Engineer: A glutamate stands out on the target, a hemerythrin-like domain-containing protein, where it borders a hydrophobic stretch of helix that runs into a glycine-rich loop. The target sequence is MDIYSYLGKEHSRLTGLLNALPEAATLDKRWQAFDMLKAELEAHFESKARTFYAALSGAVPELPDQDVAMMLHVLSRMDMDDLGWADKFAELRETVIGHFYSEESAVFDLARQQIDPQQAHHLMLEMEVMKQGLLGGDLLVMAPSDTENAVQ

The starting design, a 69-residue minibinder, is DDSDERLLRALQRQSRALRRRRAEAEDDDGDGEEVKELKEMLPVLKKVMKRVSEHFRRQRRRRRRRRRR

Here is the predicted structure of the unmutated complex.
Amino acid sequence: MDIYSYLGKEHSRLTGLLNALPEAATLDKRWQAFDMLKAELEAHFESKARTFYAALSGAVPELPDQDVAMMLHVLSRMDMDDLGWADKFAELRETVIGHFYSEESAVFDLARQQIDPQQAHHLMLEMEVMKQGLLGGDLLVMAPSDTENAVQ
Amino acid sequence: DDSDERLLRALQRQSRALRRRRAEAEDDDGDGEEVKELKEMLPVLKKVMKRVSEHFRRQRRRRRRRRRR
Repeated sequence: MDIYSYLGKEHSRLTGLLNALPEAATLDKRWQAFDMLKAELEAHFESKARTFYAALSGAVPELPDQDVAMMLHVLSRMDMDDLGWADKFAELRETVIGHFYSEESAVFDLARQQIDPQQAHHLMLEMEVMKQGLLGGDLLVMAPSDTENAVQ
Repeated sequence: DDSDERLLRALQRQSRALRRRRAEAEDDDGDGEEVKELKEMLPVLKKVMKRVSEHFRRQRRRRRRRRRR
């Protein structure tokens, strides 16, 4: 497995969390889902910035990590039952999902021109290590694909 | 800053746990894929820890210079 397959899986998982959040049965469950999503998005973007993007040279499309962080901060300070909350969350969702599409369509091609297969494998490992460190996770727990099981 | 310090401590905990897990896996009938993954992960973890530590030290030096100036 390499950084491109890893990011594809990350994008699918995070998109699932983004799409599921409005479906939470209670306000408390929605806040719990938002707290988890915020931590996951922050760890994903920071680890990606410091590993995958740090390895790239040239005219690399900008990672919207600061924009995403600001949207998450604003959402965390608003009342979730505020009418504006849903609109702001939709803006976050569109920004993140749009970035995933543009990254897979443009940045991956650029990266494959600069990164050989061995480095692409090692970047995956570096990103996972940093992401789990940011989340406070345990790498030993990750061996049986725990992230797929955490949704239950 | 404080977030890099927390990250470094988390990475250090992971490093100790991973070394323990590797030693256990080498002594049992574990899957060869697990042992291979653990052996590969430790150098990566050391590399990430080094980068985070260097970034943290640079940020602290910049803060100390600004306060004294």

How do they meet?

Analyst: That glutamate is the target's E126, and the binder's second helix lies against it and the neighboring L125, V129 and M130. The binder's first helix follows target G133 and L134 toward the loop from G136 to L140. All structures and binding changes here come from a model's calculations, with nothing measured in a lab.

Engineer: The first candidate has A17F, V44M and K47E. Binder A17, in the first helix, has no stable contact. In the second, V44 rests on target L125 and E126, and K47 forms a salt bridge with E126. What happens?

Analyst: Predicted binding is much weaker, and the model finds no reliable arrangement of the complex. Added bulk or the reversed charge could be responsible.

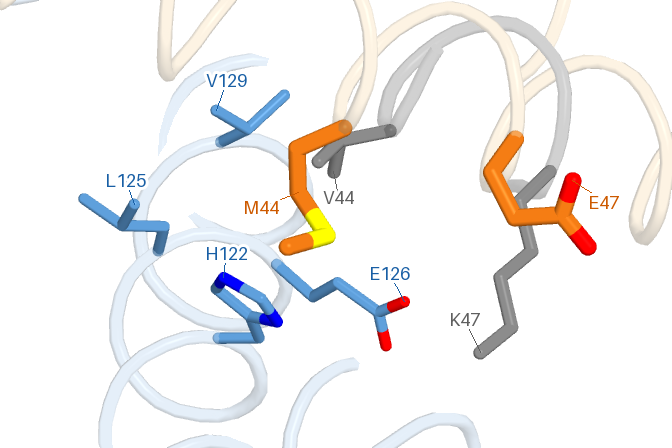
V44M and K47E near target H122, L125, E126 and V129, with old side chains gray, new ones orange and target residues blue. In every panel, a dashed line is a polar contact in that particular model; the text follows the consensus of the predictions, so the two can differ.

Engineer: What about L18S with E37K? Binder L18 only grazes target L140, and E37 has no regular partner.

Analyst: This scores far below the starting design, with no dependable placement. Such sparse contacts don't explain it, though leucine may support the first helix better than serine does.

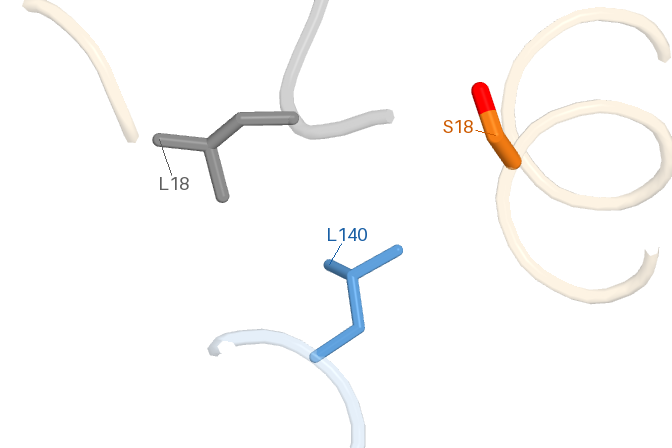
L18S overlaid on the earlier pose, beside target L140.

Engineer: And M41W, V44F and H55E, all in the second helix? M41 lies on target L125, V44 on L125 and E126, and H55 brushes R50.

Analyst: The calculation strongly disfavors them and gives no trustworthy complex. The aromatic rings may crowd the target helix.

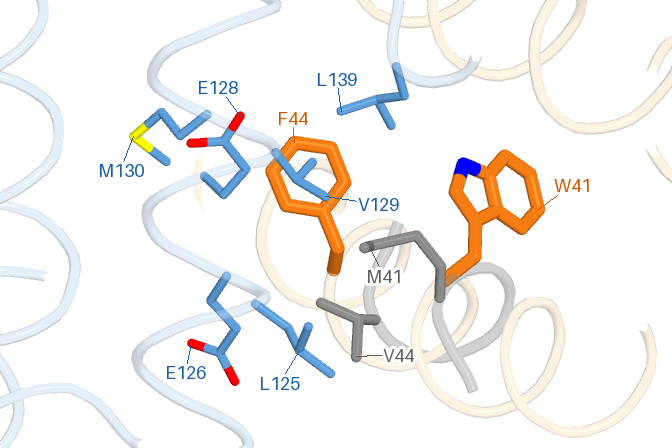
M41W and V44F overlaid on the earlier pose, near target L125, E126 and V129.

Engineer: Take E40P, L45W and V52A. Binder E40 hydrogen bonds to target H121 and leans on H121 and L125. L45 just reaches target V129, and V52 skims R50 and M130.

Analyst: Predicted binding is sharply reduced, leaving the placement uncertain. Proline can disrupt a helix and tryptophan needs room, but their effects aren't separated here.

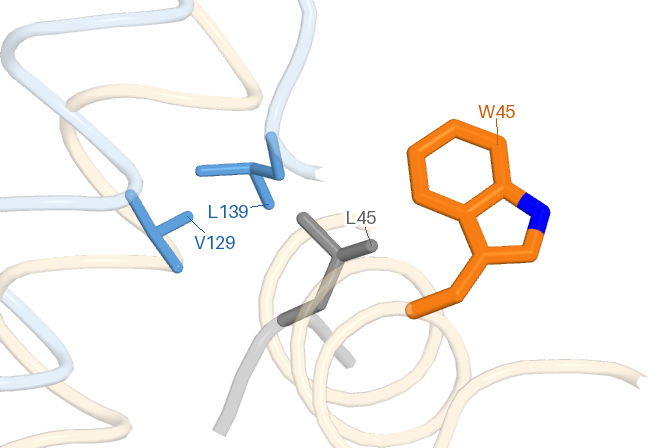
L45W overlaid on the earlier pose, by target V129 and L139.

Engineer: What does V44F do alone, where the valine meets target L125 and E126?

Analyst: By the model, it is far less likely to bind, and no convincing complex forms. The helices probably sit too close here for a ring. Crowding might also account for the earlier candidate with V44M.

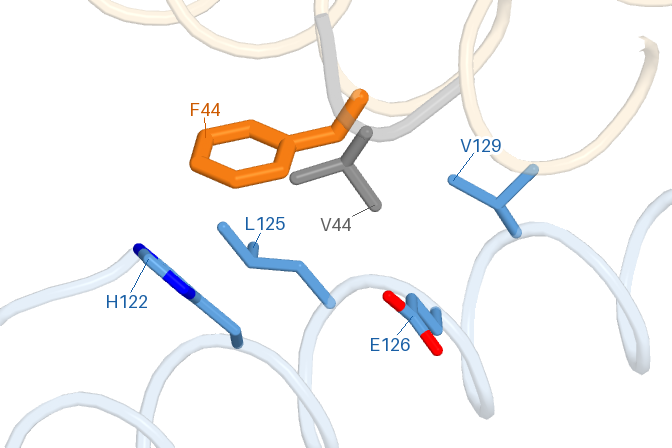
V44F among target H122, L125, E126 and V129.

Engineer: How about D4Q and R21M in the first helix? D4 makes a salt bridge with target R50 while sitting near the like-charged E46, and R21 lies against target L140.

Analyst: Predicted binding is much weaker, without a clear pose. Losing the salt bridge may outweigh any relief from repulsion, although R21M could matter as much.

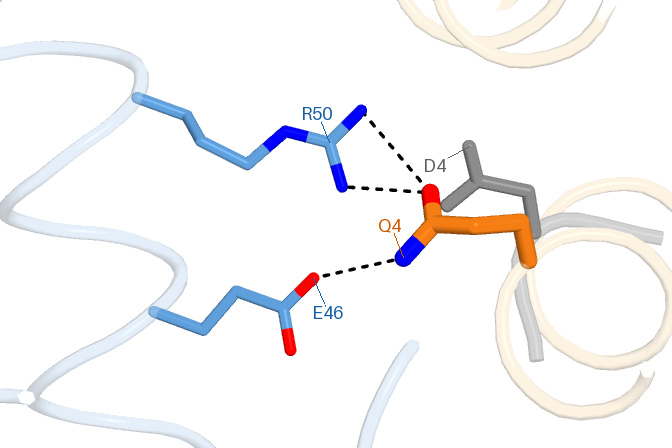
D4Q beside target E46 and R50.

Engineer: Consider R21W, V44Y and V52Y. The original residues contact target L140, the L125 and E126 pair, and, faintly, R50 and M130, respectively.

Analyst: The candidate scores far below the start, and the model cannot place it with confidence. Tyrosine at 44 plausibly crowds the interface as phenylalanine seems to, so we learn little about the other replacements.

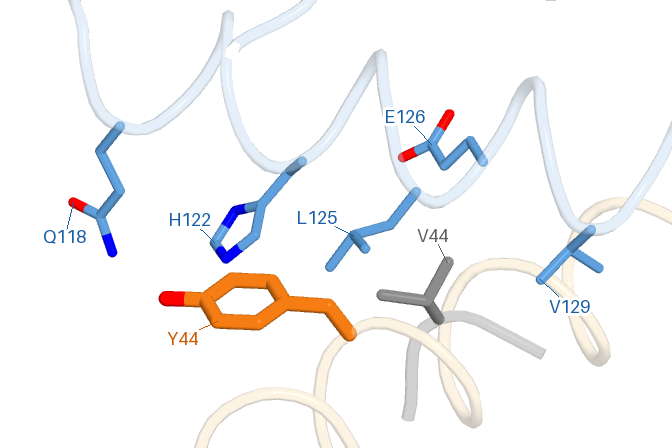
V44Y overlaid on the earlier pose, near target H122, L125 and E126.

Engineer: What of E40M with R51Y? Binder E40 has its hydrogen bond to target H121, and R51 a salt bridge to E126.

Analyst: They are heavily disfavored by the calculation, with no reliable pose. Methionine cannot reproduce that hydrogen bond well and tyrosine has no positive charge, so either could contribute.

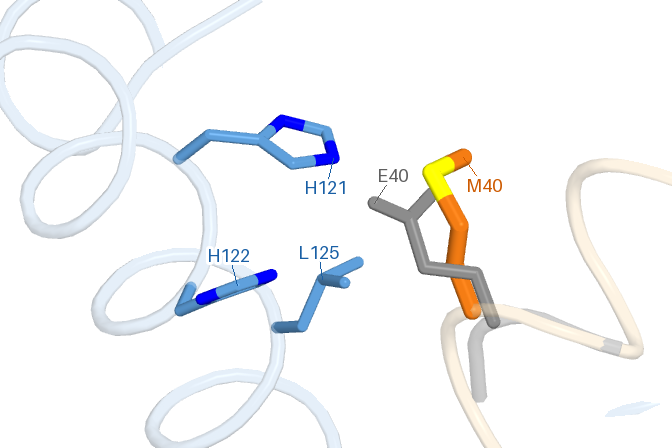
E40M overlaid on the earlier pose, by target H121, H122 and L125.

Engineer: And Q14N with L18S? Binder Q14 hydrogen bonds to the backbone of target G137 and rests on L139, while L18 lightly touches L140.

Analyst: Predicted binding is greatly reduced, and the complex is unresolved. L18S has now appeared twice with this result, which casts suspicion on it without isolating it.

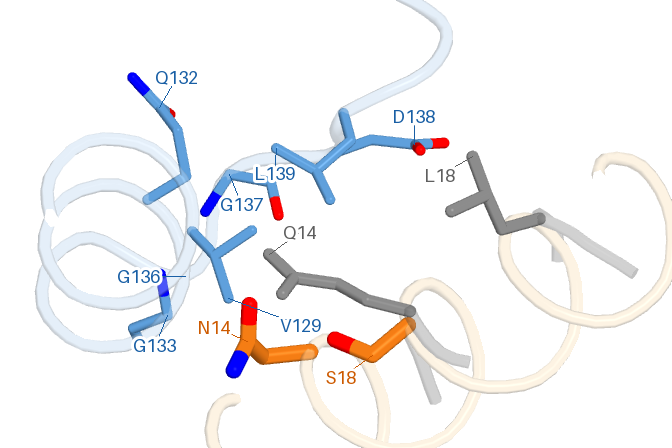
Q14N and L18S overlaid on the earlier pose, near target G137, D138 and L139.

Engineer: What about E40L by itself, replacing the glutamate that contacts target H121 and L125?

Analyst: It scores below the starting design. The leucine still meets L125 but loses H121, including the hydrogen bond. That suggests this spot needs a polar tip, which proline and methionine also lack.

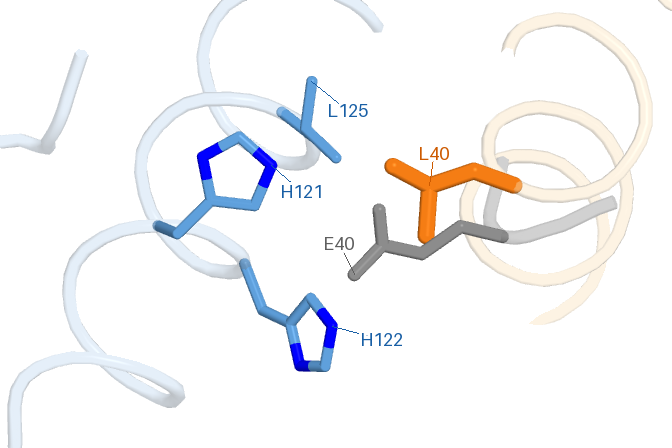
E40L beside target H121, H122 and L125.

Engineer: Take Q14Y, L38E and R51K. Binder Q14 holds target G137 and L139, L38 has no lasting contact, and R51 pairs with target E126.

Analyst: This is much less likely to bind, by the model, which offers no credible pose. Tyrosine may be too large beside the loop, or glutamate may disturb the binder's own packing. Lysine keeps the charge but not arginine's shape.

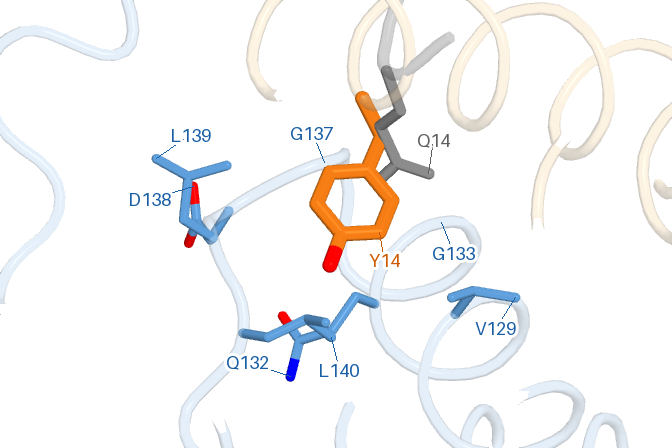
Q14Y near target G133, G137, L139 and L140.

Engineer: How do S15Y and L38M fare? There is one in each helix, and neither original residue consistently touches the target.

Analyst: Predicted binding is stronger, and this becomes the best design so far. Neither new side chain makes a stable contact, but binder L45 now settles against target V129. The pair may adjust how the binder's helices sit, an indirect effect that can't be assigned to either.

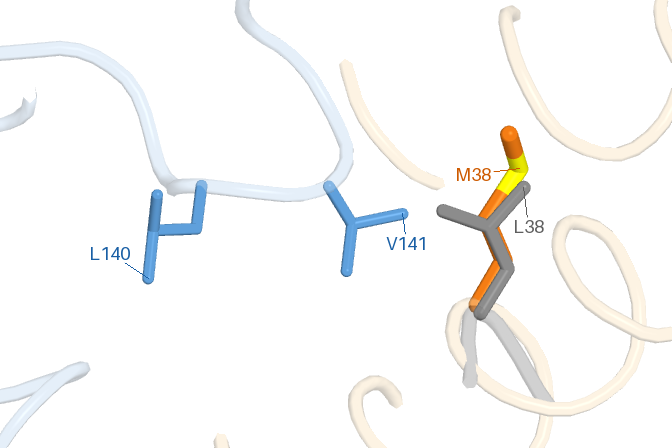
L38M with target L140 and V141.

Engineer: On that design, what does E37K do? The binder's glutamate has no steady partner on the target.

Analyst: Predicted binding is essentially unchanged, so the replacement isn't kept. The lysine only brushes target S145, probably too marginal a contact to matter. This points further toward L18S in their earlier pairing.

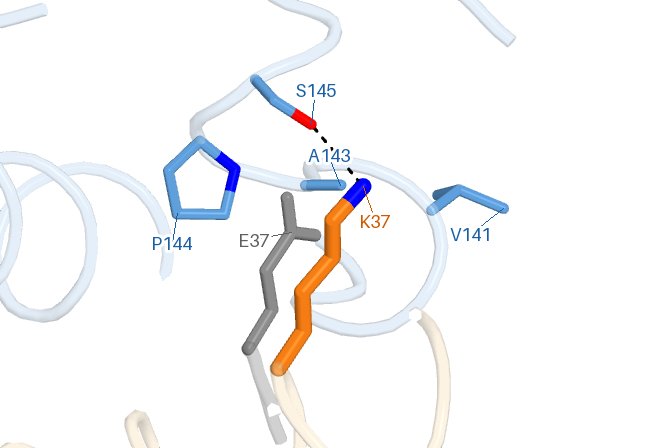
E37K near target V141, A143, P144 and S145.

Engineer: And Q14N alone, at the glutamine that bonds to target G137 and lies on L139?

Analyst: It scores above the best design so far and takes its place. Asparagine preserves both interactions, and binder R21 gains contact with target A143. A shorter amide may hold the backbone with less slack, whereas tyrosine would demand more space. L18S again looks like the earlier problem, although the surrounding design differs.

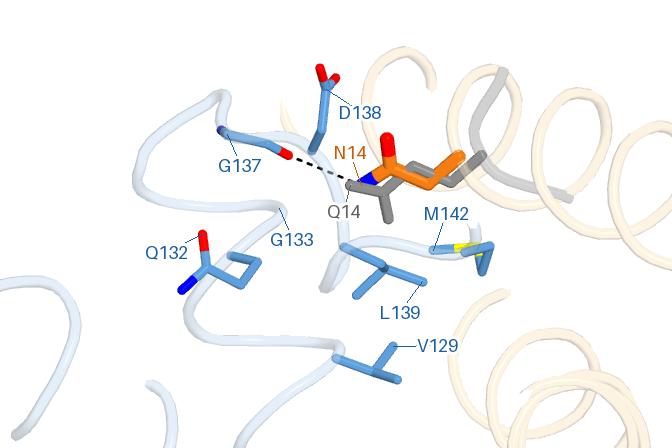
Q14N by target G133, G137, D138 and L139.

Engineer: What about M41W alone? Binder M41 now rests on target L125 and V129.

Analyst: Predicted binding is weaker, so methionine stays. Tryptophan keeps those contacts and adds target E128, but binder R21 loses A143. The rigid ring may fit less well than a flexible chain, despite touching more of the target.

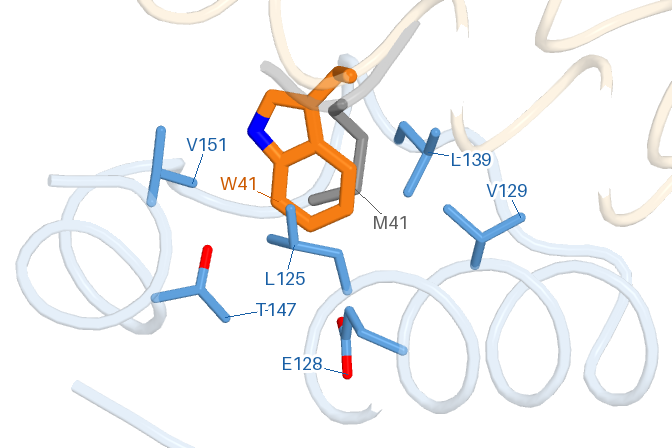
M41W among target L125, E128, V129 and L139.

Engineer: What does E37K do with N14 in place? Binder E37 still has no regular contact.

Analyst: It scores about level with the best design so far and is left out. The lysine grazes target M142, and binder R21 loses A143. The calculation seems indifferent to charge at 37, and that A143 contact appears dispensable.

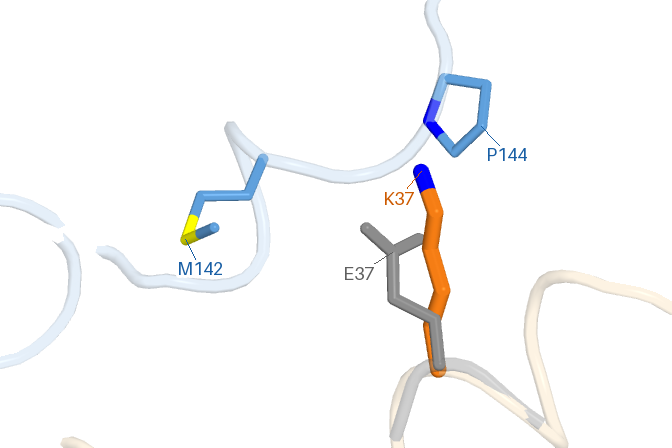
E37K near target M142 and P144.

Engineer: How about H55R, further along the second helix, where histidine just reaches target R50?

Analyst: The calculation favors it, making it the best design so far. The new arginine lies against target R50 despite their like charges. Binder M41 also gains target L139, while R21 loses A143. Arginines can stack their flat ends, so packing may outweigh repulsion here.

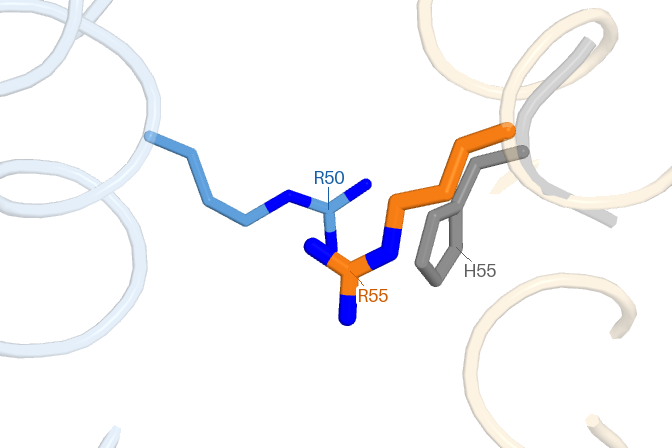
H55R beside target R50.

Engineer: Consider E34N, V48P and R51E in the second helix. E34 has no stable contact, V48 sits on target E126, V129 and M130, and R51 forms its salt bridge with E126.

Analyst: Predicted binding is drastically reduced, with no reliable complex, so none is kept. Proline probably distorts the helix at a central contact, and glutamate at 51 would face a like charge.

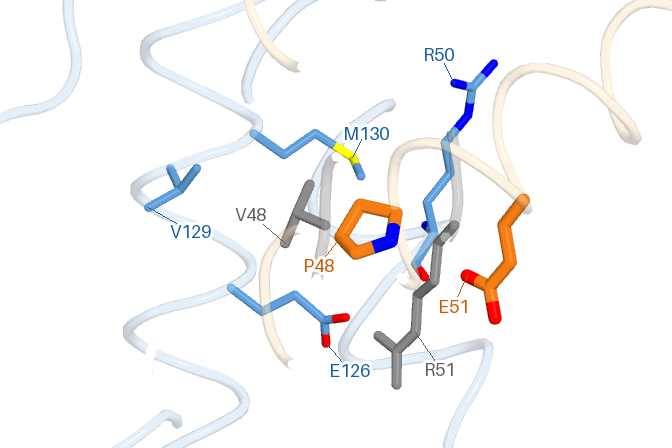
V48P and R51E near target R50, E126, V129 and M130.

Engineer: What about A10N, D29G and K47E? Binder A10 lies on target G133, D29 is in a loop with no steady contact, and K47 has a salt bridge to target E126.

Analyst: Predicted binding is improved, and all three are carried forward. N10 stays on G133 and adds a hydrogen bond to its backbone. E47 hydrogen bonds to target H122, though it sits near the negative E126, and G29 makes no stable contact. Binder R21 gains a bond to the backbone of target L139, while M41 loses L125. The new hydrogen bonds may repay the lost salt bridge, but no single replacement can take the credit.

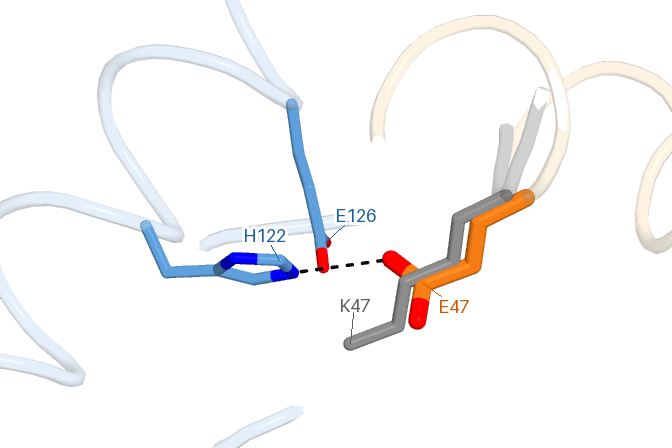
K47E with target H122 and E126.

Engineer: Which design comes out best overall?

Analyst: That one, carrying A10N, Q14N, S15Y, D29G, L38M, K47E and H55R. Its predicted binding is much stronger than the start's, and the model is confident of the interface. Its sequence is DDSDERLLRNLQRNYRALRRRRAEAEDDGGDGEEVKEMKEMLPVLKEVMKRVSERFRRQRRRRRRRRRR

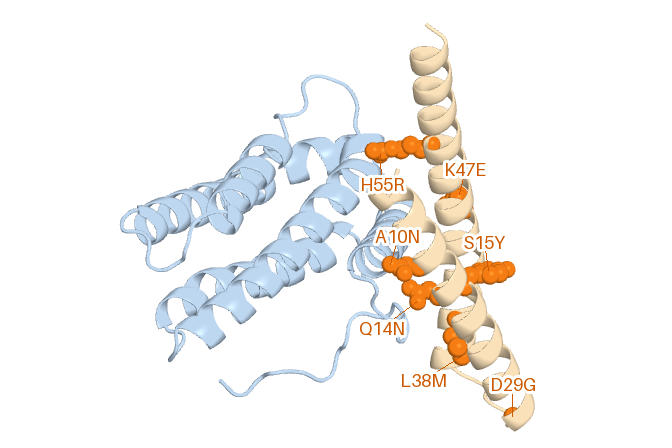
The final complex, with the target pale blue, the binder pale orange and side chains that differ from the start shown as orange spheres.

Engineer: So what does this target want from a binder?

Analyst: The predictions favor nonaromatic hydrophobic side chains against the target's L125, V129, M130, L134 and L139, supplied by binder L7, L11, M41, V44, L45 and V48. Along the glycine-rich stretch they favor hydrogen bonds to the backbone, with binder N10, R13, N14 and R21 meeting target G133, G136, G137 and L139, respectively.

Polar residues line the edges. Binder E40 bonds to target H121, and R55 packs against R50. The salt bridges from binder D4 to target R50 and from R51 to E126 persist, though neither is tested alone. The one from position 47 can be given up, at least in the combination where glutamate reaches target H122.

The calculations argue most clearly against an aromatic ring at binder position 44, tryptophan at 41 and leucine at 40. Serine at 18 and prolines in the contacting helix are also suspect, on evidence from combined replacements. Overall, the predictions favor a close fit with well-placed polar groups over added bulk.